# Designing a minibinder for a MoaD/ThiS family protein

The target is a MoaD/ThiS family protein from Chloroflexota.

Target sequence: MEIKVYATLRPIVGAPSVHLNGASEMTVAQMLAALYEKFPDLKPELHKGREDLHPAIHILINGRDMRYIDGQQTRLSPGDEVRIFPPVGGGRR

Starting binder: QTLLERNAREIFEDFAELVEKARSDRKKAQEVIDTFVRYFRQNMASLRGLGREYTRRLIRIALGQ

Backbone model:
């Protein structure tokens, strides 16, 4: 599974994308947990001090915002292309 | 160019690719454009003029222009 990251996330990851090896399907929530384990600094950037993801975050699965599917419960397949857009520029971020 | 404008361009370029890939599916292309508009409004409100220009370009790509 390939996960593309943008803006402030790229320096944290050190690359434009991350490859996660998934032997089985996982949810977006499980994908995020795996990313936070591998790159701990992603969590504070995506949450901005909140318990949950910052509301200005967009996560796209094959070009479709997860909010149109099942939110963080959206199931991912190994061939899916995931994009994560962080909160940038628009507030006291 | 400012850092914010550079981030805006990078994001626009990726959305343009998504719209082009979705050209044959009008509903999917519209969803991609709507997502761009919402994200840009939420995160780059200080660049409203650039946001309108980028949105017009995405629409042209969706229409094959």
């Amino acid at each position: 599974m390939e996960i593309k990251v943008y803006a402030t996330l790229r320096p944290i990851v050190g690359a434009p994308s991350v490859h996660l090896n998934g032997a089985s399907e996982m949810t977006v929530a499980q994908m995020l947990a795996a990313l936070y384990e591998k790159f701990p600094d992603l969590k504070p950037e995506l949450h901005k001090g909140r318990e949950d993801l910052h509301p200005a975050i967009h996560i796209l699965i094959n070009g479709r915002d997860m909010r149109y599917i099942d939110g963080q419960q959206t199931r991912l397949s190994p061939g899916d292309e995931v994009r994560i857009f962080p909160p940038v520029g628009g507030g006291r971020r | 160019q400012t850092l914010l404008e550079r981030n805006a361009r990078e994001i626009f370029e990726d959305f343009a690719e998504l719209v082009e890939k979705a050209r044959s599916d009008r509903k999917k292309a519209q969803e991609v454009i709507d997502t761009f508009v919402r994200y840009f409004r939420q995160n780059m409100a200080s660049l409203r003029g650039l946001g309108r220009e980028y949105t017009r370009r995405l629409i042209r790509i969706a229409l094959g222009q």

All structures and binding outcomes here are computational predictions, and none has been measured.

## The helices facing the target's sheet

Assume N7E, D14H and K28L are introduced into the starting binder, our first template. Is binding predicted to drop?

Result: No, it is predicted to stay about level. In helix 1, H14 still rests against target Y6 but lacks the aspartate's hydrogen bond to it and salt bridge to target R83, while E7 leaves target A7. Binder E17 now pairs with R83, and L28 in helix 2 meets target R64, perhaps offsetting the losses. The template is unchanged.

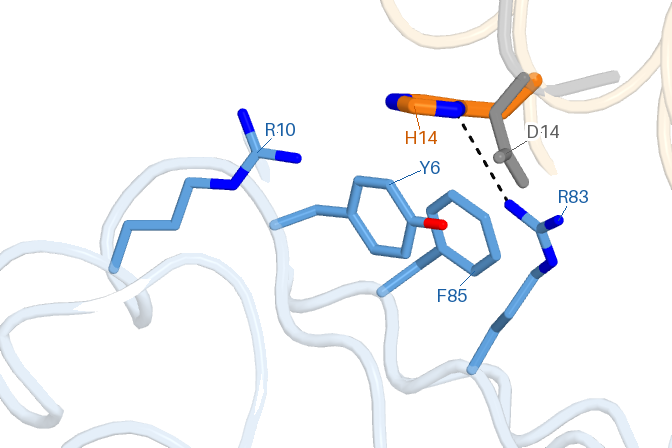
D14H, with the old side chain in gray, the new one in orange, and target Y6, R10, R83 and F85 in blue. Dashes in these pictures mark polar contacts in a single prediction; the text goes by what most predictions agree on, which may be fewer bonds.

What happens to binding in the F15I, E31P, N43Y variant?

Result: It is expected to go down. In the template, F15 lies against target L60 and F85, E31 pairs with target R64, and N43 hydrogen-bonds to the backbone of target A56 and V88. The variant cannot be placed reliably, so the cause is unclear, though proline may disturb helix 2.

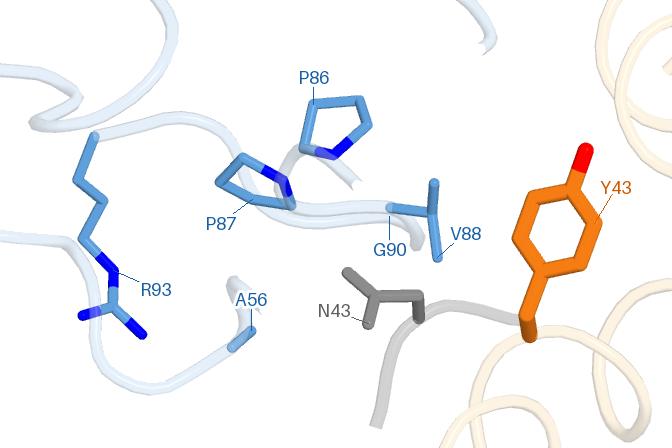
N43Y beside target A56, P86, P87 and V88.

Does the F15W, Y39L, Q42K variant hold on to the target more tightly?

Result: Seemingly not; its predicted grip loosens. Binder Y39 normally touches target H58 and F85 and hydrogen-bonds to the backbone of target P86, while binder Q42 bonds to H58. Leucine has neither tyrosine's ring nor its hydroxyl, but with three edits and an uncertain complex, none can be singled out.

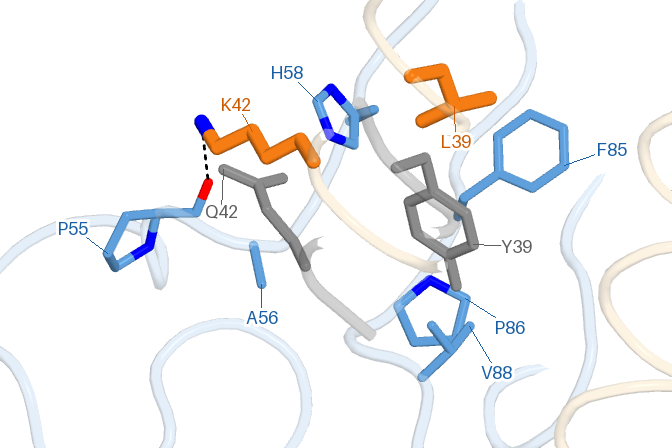
Y39L and Q42K near target A56, H58, F85 and P86.

Suppose L18Y and N43Q are introduced. Is binding predicted to fall?

Result: No, it is predicted to hold roughly steady. Binder Y18 keeps leucine's contacts with target G63 and R83 and adds hydrogen bonds to target E81 and R83. Binder Q43 still bonds to the backbone of target V88, but no longer to A56. The new contacts bring no clear net gain, so the template stays.

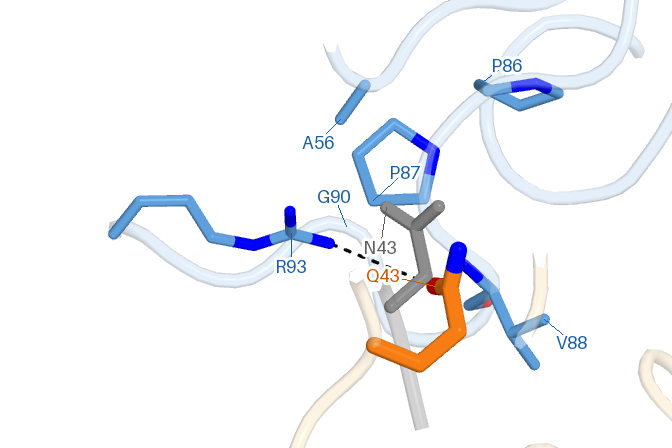
N43Q alongside target A56, P87 and V88.

What happens to binding with E10K and I11F?

Result: It likely falls, by the prediction. These helix 1 edits remove the salt bridge from binder E10 to target R10 and enlarge the side chain facing target F85. Charge repulsion or crowding could be responsible, but there is no dependable bound structure to check.

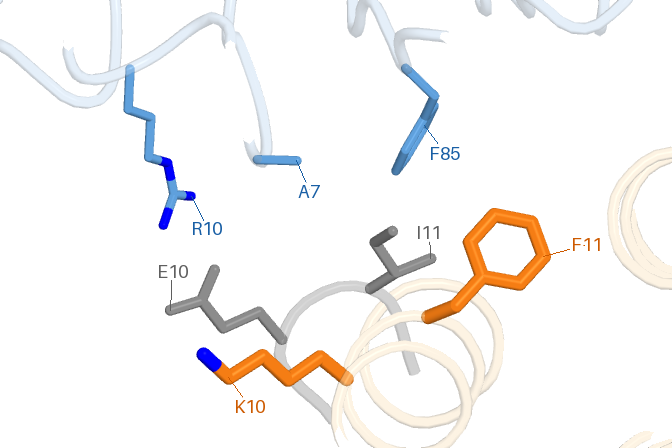
I11F and E10K with target A7, R10 and F85.

Does the E10W, T35H, R38M variant grip the target more firmly?

Result: Apparently not; its modelled hold weakens. The acid facing target R10 is gone again. In helix 2, T35 only grazed the target, while R38 leaned on target H58. How the variant would sit is uncertain.

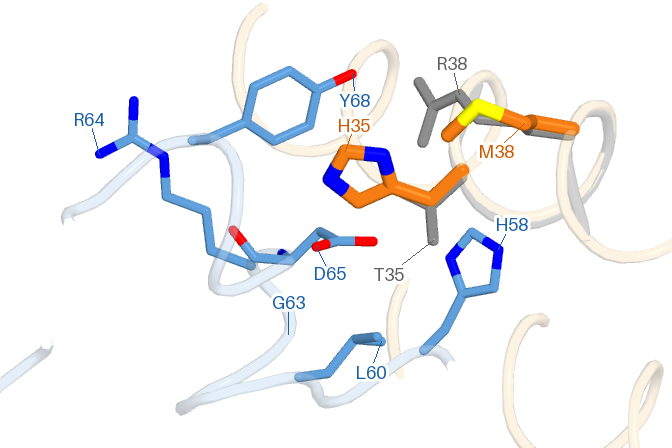
T35H and R38M, laid onto the earlier design's pose, near target H58, L60, D65 and Y68.

## The target's loops and the central patch

Assume N7Q and Q42M are introduced. Is binding predicted to drop?

Result: No, it is predicted to rise. Binder Q7 touches target A7 just as asparagine did. Binder M42 trades a hydrogen bond to target H58 for nonpolar contact with target A56, which may suit this loop better, although the edits are not tested separately. Both enter the template.

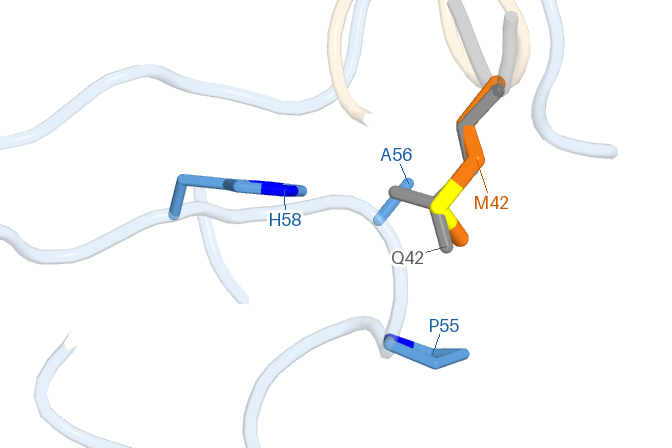
Q42M beside target P55, A56 and H58.

What happens to binding in the F15Q variant?

Result: It is predicted to go down. The template's phenylalanine covers target L60 and F85, a hydrophobic patch on the sheet. Polar glutamine is probably costly to bury there, and the variant finds no convincing placement.

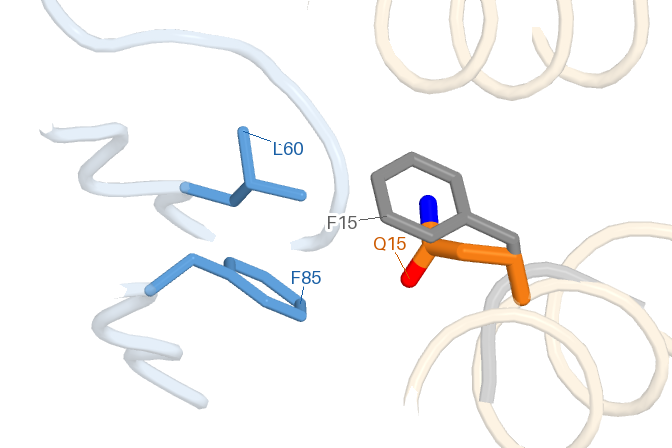
F15Q facing target L60 and F85.

Does E10W alone make the binder hold on more tightly?

Result: Seemingly not; the computed grip slackens. Tryptophan cannot replace glutamate's salt bridge to target R10, and the bound arrangement becomes uncertain. Because this edit stands alone, it suggests that the charge pair matters.

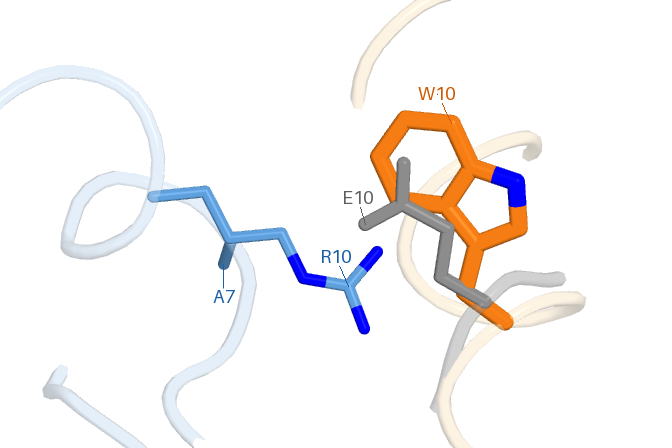
E10W next to target A7 and R10.

Suppose R38I is introduced. Is binding predicted to drop?

Result: Yes, a drop is predicted. In the current template, R38 forms a salt bridge with target D65 and a hydrogen bond with target Y68. Isoleucine makes neither and only brushes target H58, and binder E31 also loses touch with Y68. Giving up polar contacts with nothing in return probably explains the decline.

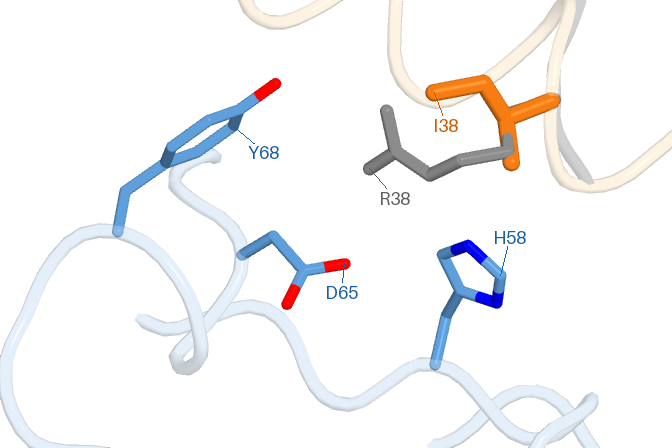
R38I near target H58, D65 and Y68.

What happens to binding in the M44F variant?

Result: It is expected to go up. This residue sits in the loop after the binder's helix 2, and both side chains rest on target V88. A broad, rigid ring may cover the valine better, though no new partner explains the gain. F44 joins the template.

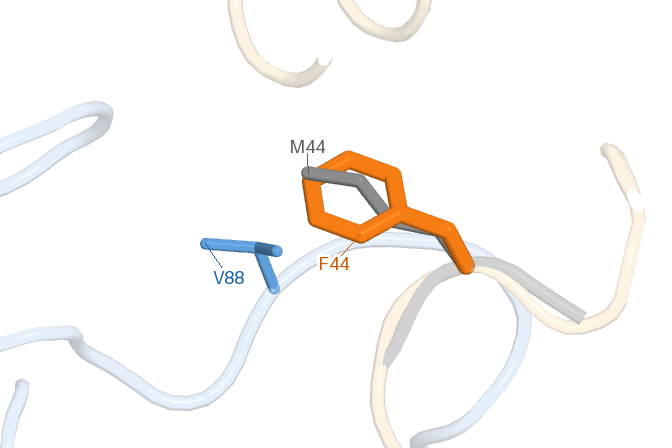
M44F beside target V88.

## The charged rim and its neighbours

Does the E10M, D14L, E31W, T35Y variant hold on more tightly?

Result: Seemingly not; its predicted grip loosens sharply. The three acids had paired with target R10, R83 and R64, respectively, and all become hydrophobic. Binder T35, which touched target L60, grows much bulkier. With no trustworthy complex, these effects cannot be separated.

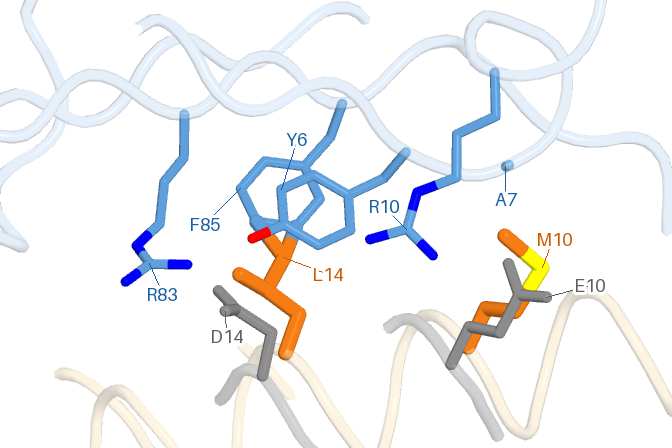
D14L and E10M near target Y6, R10, R83 and F85.

Assume Q7N, K21H and E31L are introduced. Is binding predicted to fall?

Result: Yes, it is predicted to fall steeply. Binder N7 still meets target A7, but H21 loses lysine's salt bridge to target E81, and L31 loses glutamate's contacts with target R64 and Y68. The lost charge pairs may contribute, though neither is isolated.

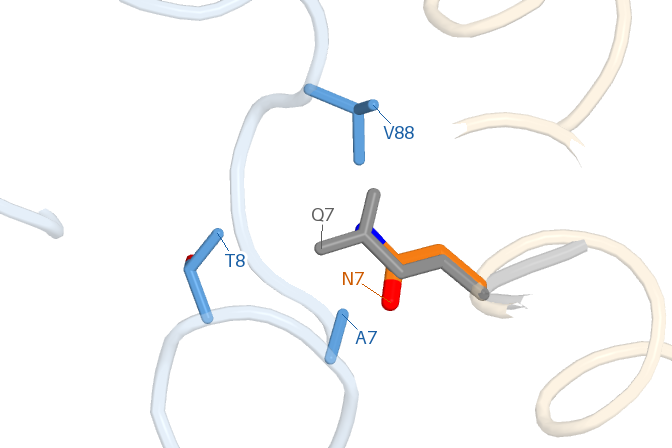
Q7N with target A7, T8 and V88.

What happens to binding with L18Q and E31D?

Result: It is computed to go down. Binder Q18 stays against target R83 but leaves G63. The shorter binder D31 makes no lasting contact, and binder K21 loses its bridge to target E81. Poorer packing at this end of helix 1 may be part of the cause.

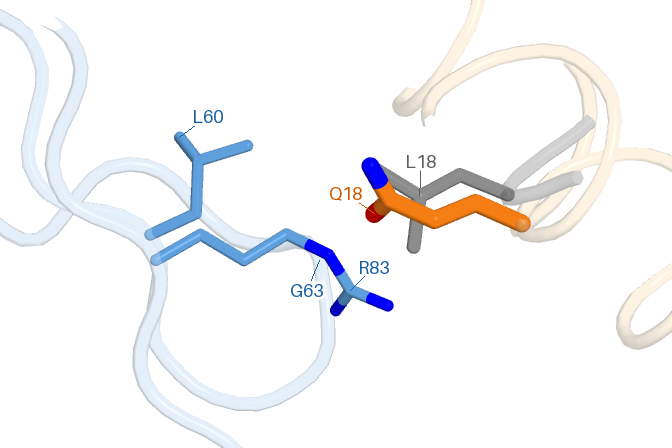
L18Q near target L60, G63 and R83.

Does the E10A, I11M, E31K, Y39F variant grip more firmly?

Result: Apparently not; its modelled hold is far weaker. Binder A10 cannot pair with target R10, binder K31 puts a positive charge where an acid met target R64, and binder F39 lacks a hydroxyl to offer target P86. I11M also alters a contact with target F85. All remain suspects, since the binder's placement is unresolved.

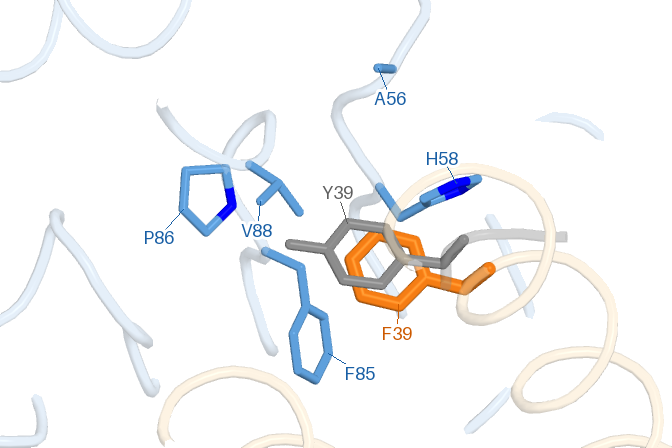
Y39F among target H58, F85 and P86.

Suppose E10R, Y39K, A45S and S46N are introduced. Is binding predicted to drop?

Result: Yes, a large drop is predicted. Arginine at binder position 10 could repel target R10, and lysine at 39 removes the ring that lay against target H58 and F85. Binder loop residues 45 and 46 had little contact to lose. No reliable complex emerges to confirm either explanation.

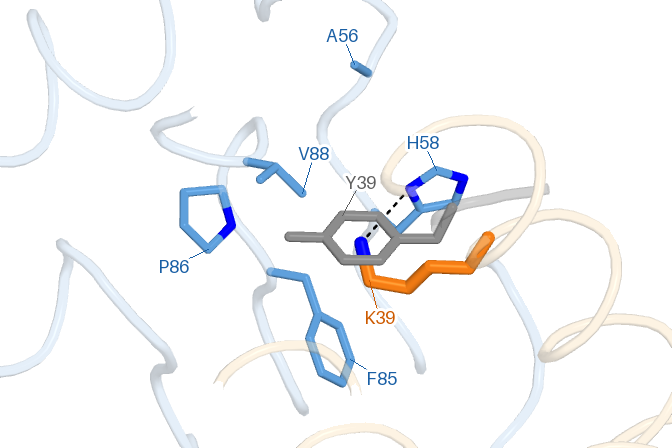
Y39K with target A56, H58, F85 and P86.

What happens to binding in the D14G, E31Q, T35R variant?

Result: It is predicted to go up greatly. Binder G14 gives up aspartate's side-chain contacts but hydrogen-bonds to target R83 through its backbone, while binder E17 gains salt bridges to target K4 and R83. Binder R35 leaves target L60 to pair with D65, and binder Q31 has no stable partner. The new charge pairs may outweigh the old, but the credit belongs to the set. All three edits enter the template.

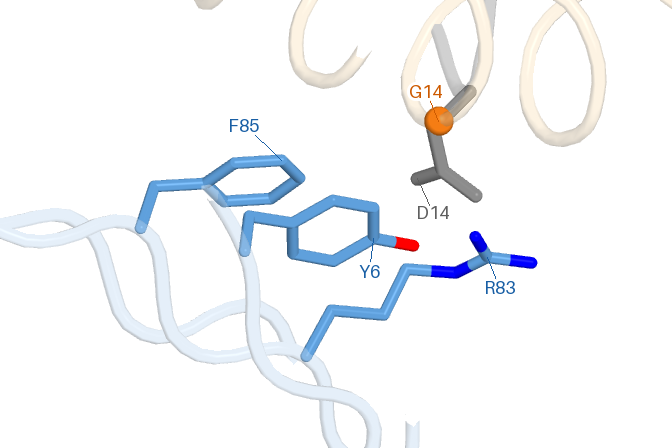
D14G facing target Y6, R83 and F85.

## Along helix 1 and across to helix 2

Does the Q7W, G14A, R35T, R38E variant hold on more tightly?

Result: Seemingly yes; its predicted grip tightens. Binder W7 reaches beyond target A7 to T8 and V88, and binder A14 sets a methyl group against target Y6 and F85. Binder T35 returns to target L60. Where binder R38 had come to merely skim target H58, E38 rests on it and pairs with target R67, despite lying near the target's acidic D65. Fuller packing and the new bridge plausibly help, and all four edits are carried forward.

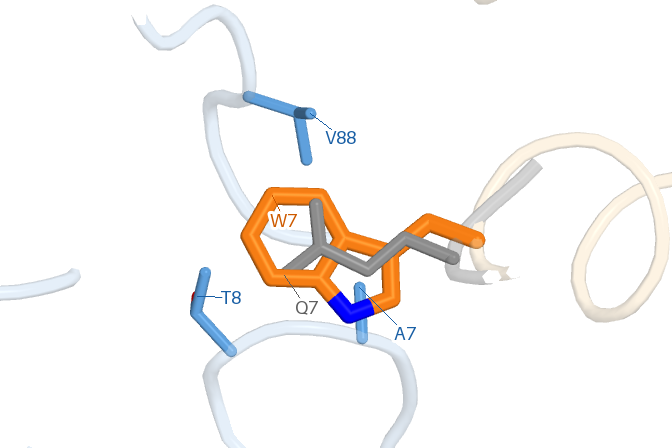
Q7W beside target A7, T8 and V88.

Assume W7R, L18E, A45P and R48E are introduced. Is binding predicted to drop?

Result: Yes, it is predicted to drop a long way. Binder R7 keeps only target A7. Binder E18 gains a bridge to target R83 and a bond to the G63 backbone, but sits near the target's acidic E81. Binder I11 and T35 lose contact with target Y6 and L60, respectively, while positions 45 and 48 make no consistent contact. Lost packing and repulsion may outweigh the new bonds, and the template stays.

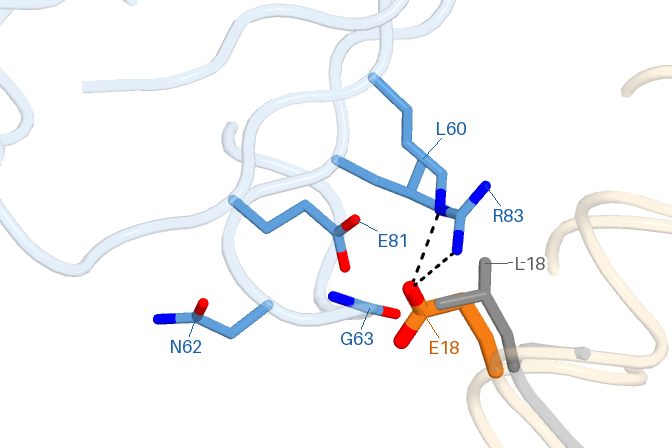
L18E near target G63, E81 and R83.

## What this target wants from a binder

The best design carries N7W, D14A, E31Q, R38E, Q42M and M44F. It is predicted to bind far better than the starting binder, with a confidently modelled interface.

Final sequence: QTLLERWAREIFEAFAELVEKARSDRKKAQQVIDTFVEYFRMNFASLRGLGREYTRRLIRIALGQ

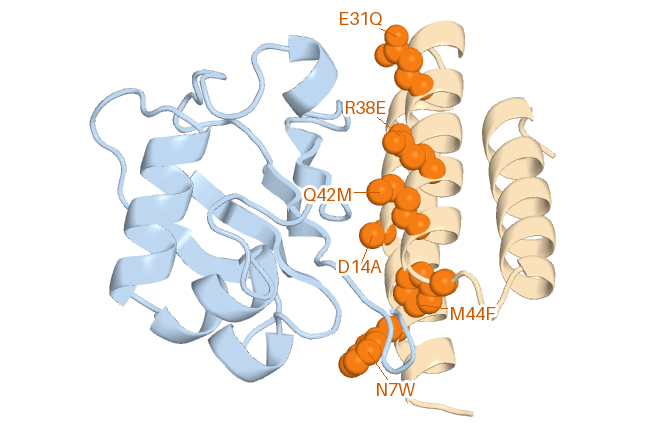
The final complex, with the target in pale blue, the binder in pale orange and side chains that differ from the start as orange spheres.

The predictions favor a hydrophobic centre, with binder I11, F15 and Y39 gathered around target F85 and the tyrosine also bonding to the backbone of target P86. Every variant that alters these residues is predicted to bind worse, although only F15 is tested alone. Toward the target's loops, they favor large nonpolar side chains: F44 on target V88 and, as parts of combined edits, W7 across target A7, T8 and V88, and M42 on target A56.

Around that centre, they favor matched charges: binder E10 with target R10, E17 with target K4 and R83, and K21 with target E81. Position 38 seems to suit a charged residue that can find a partner. Position 14 can be as small as glycine or alanine, and the acid at 31 is dispensable in at least one combination.

The predictions argue against replacing E10, putting glutamine at 15 or putting isoleucine at 38. More tentatively, they favor leucine or tyrosine over glutamine or glutamate at 18, even when glutamate adds a salt bridge.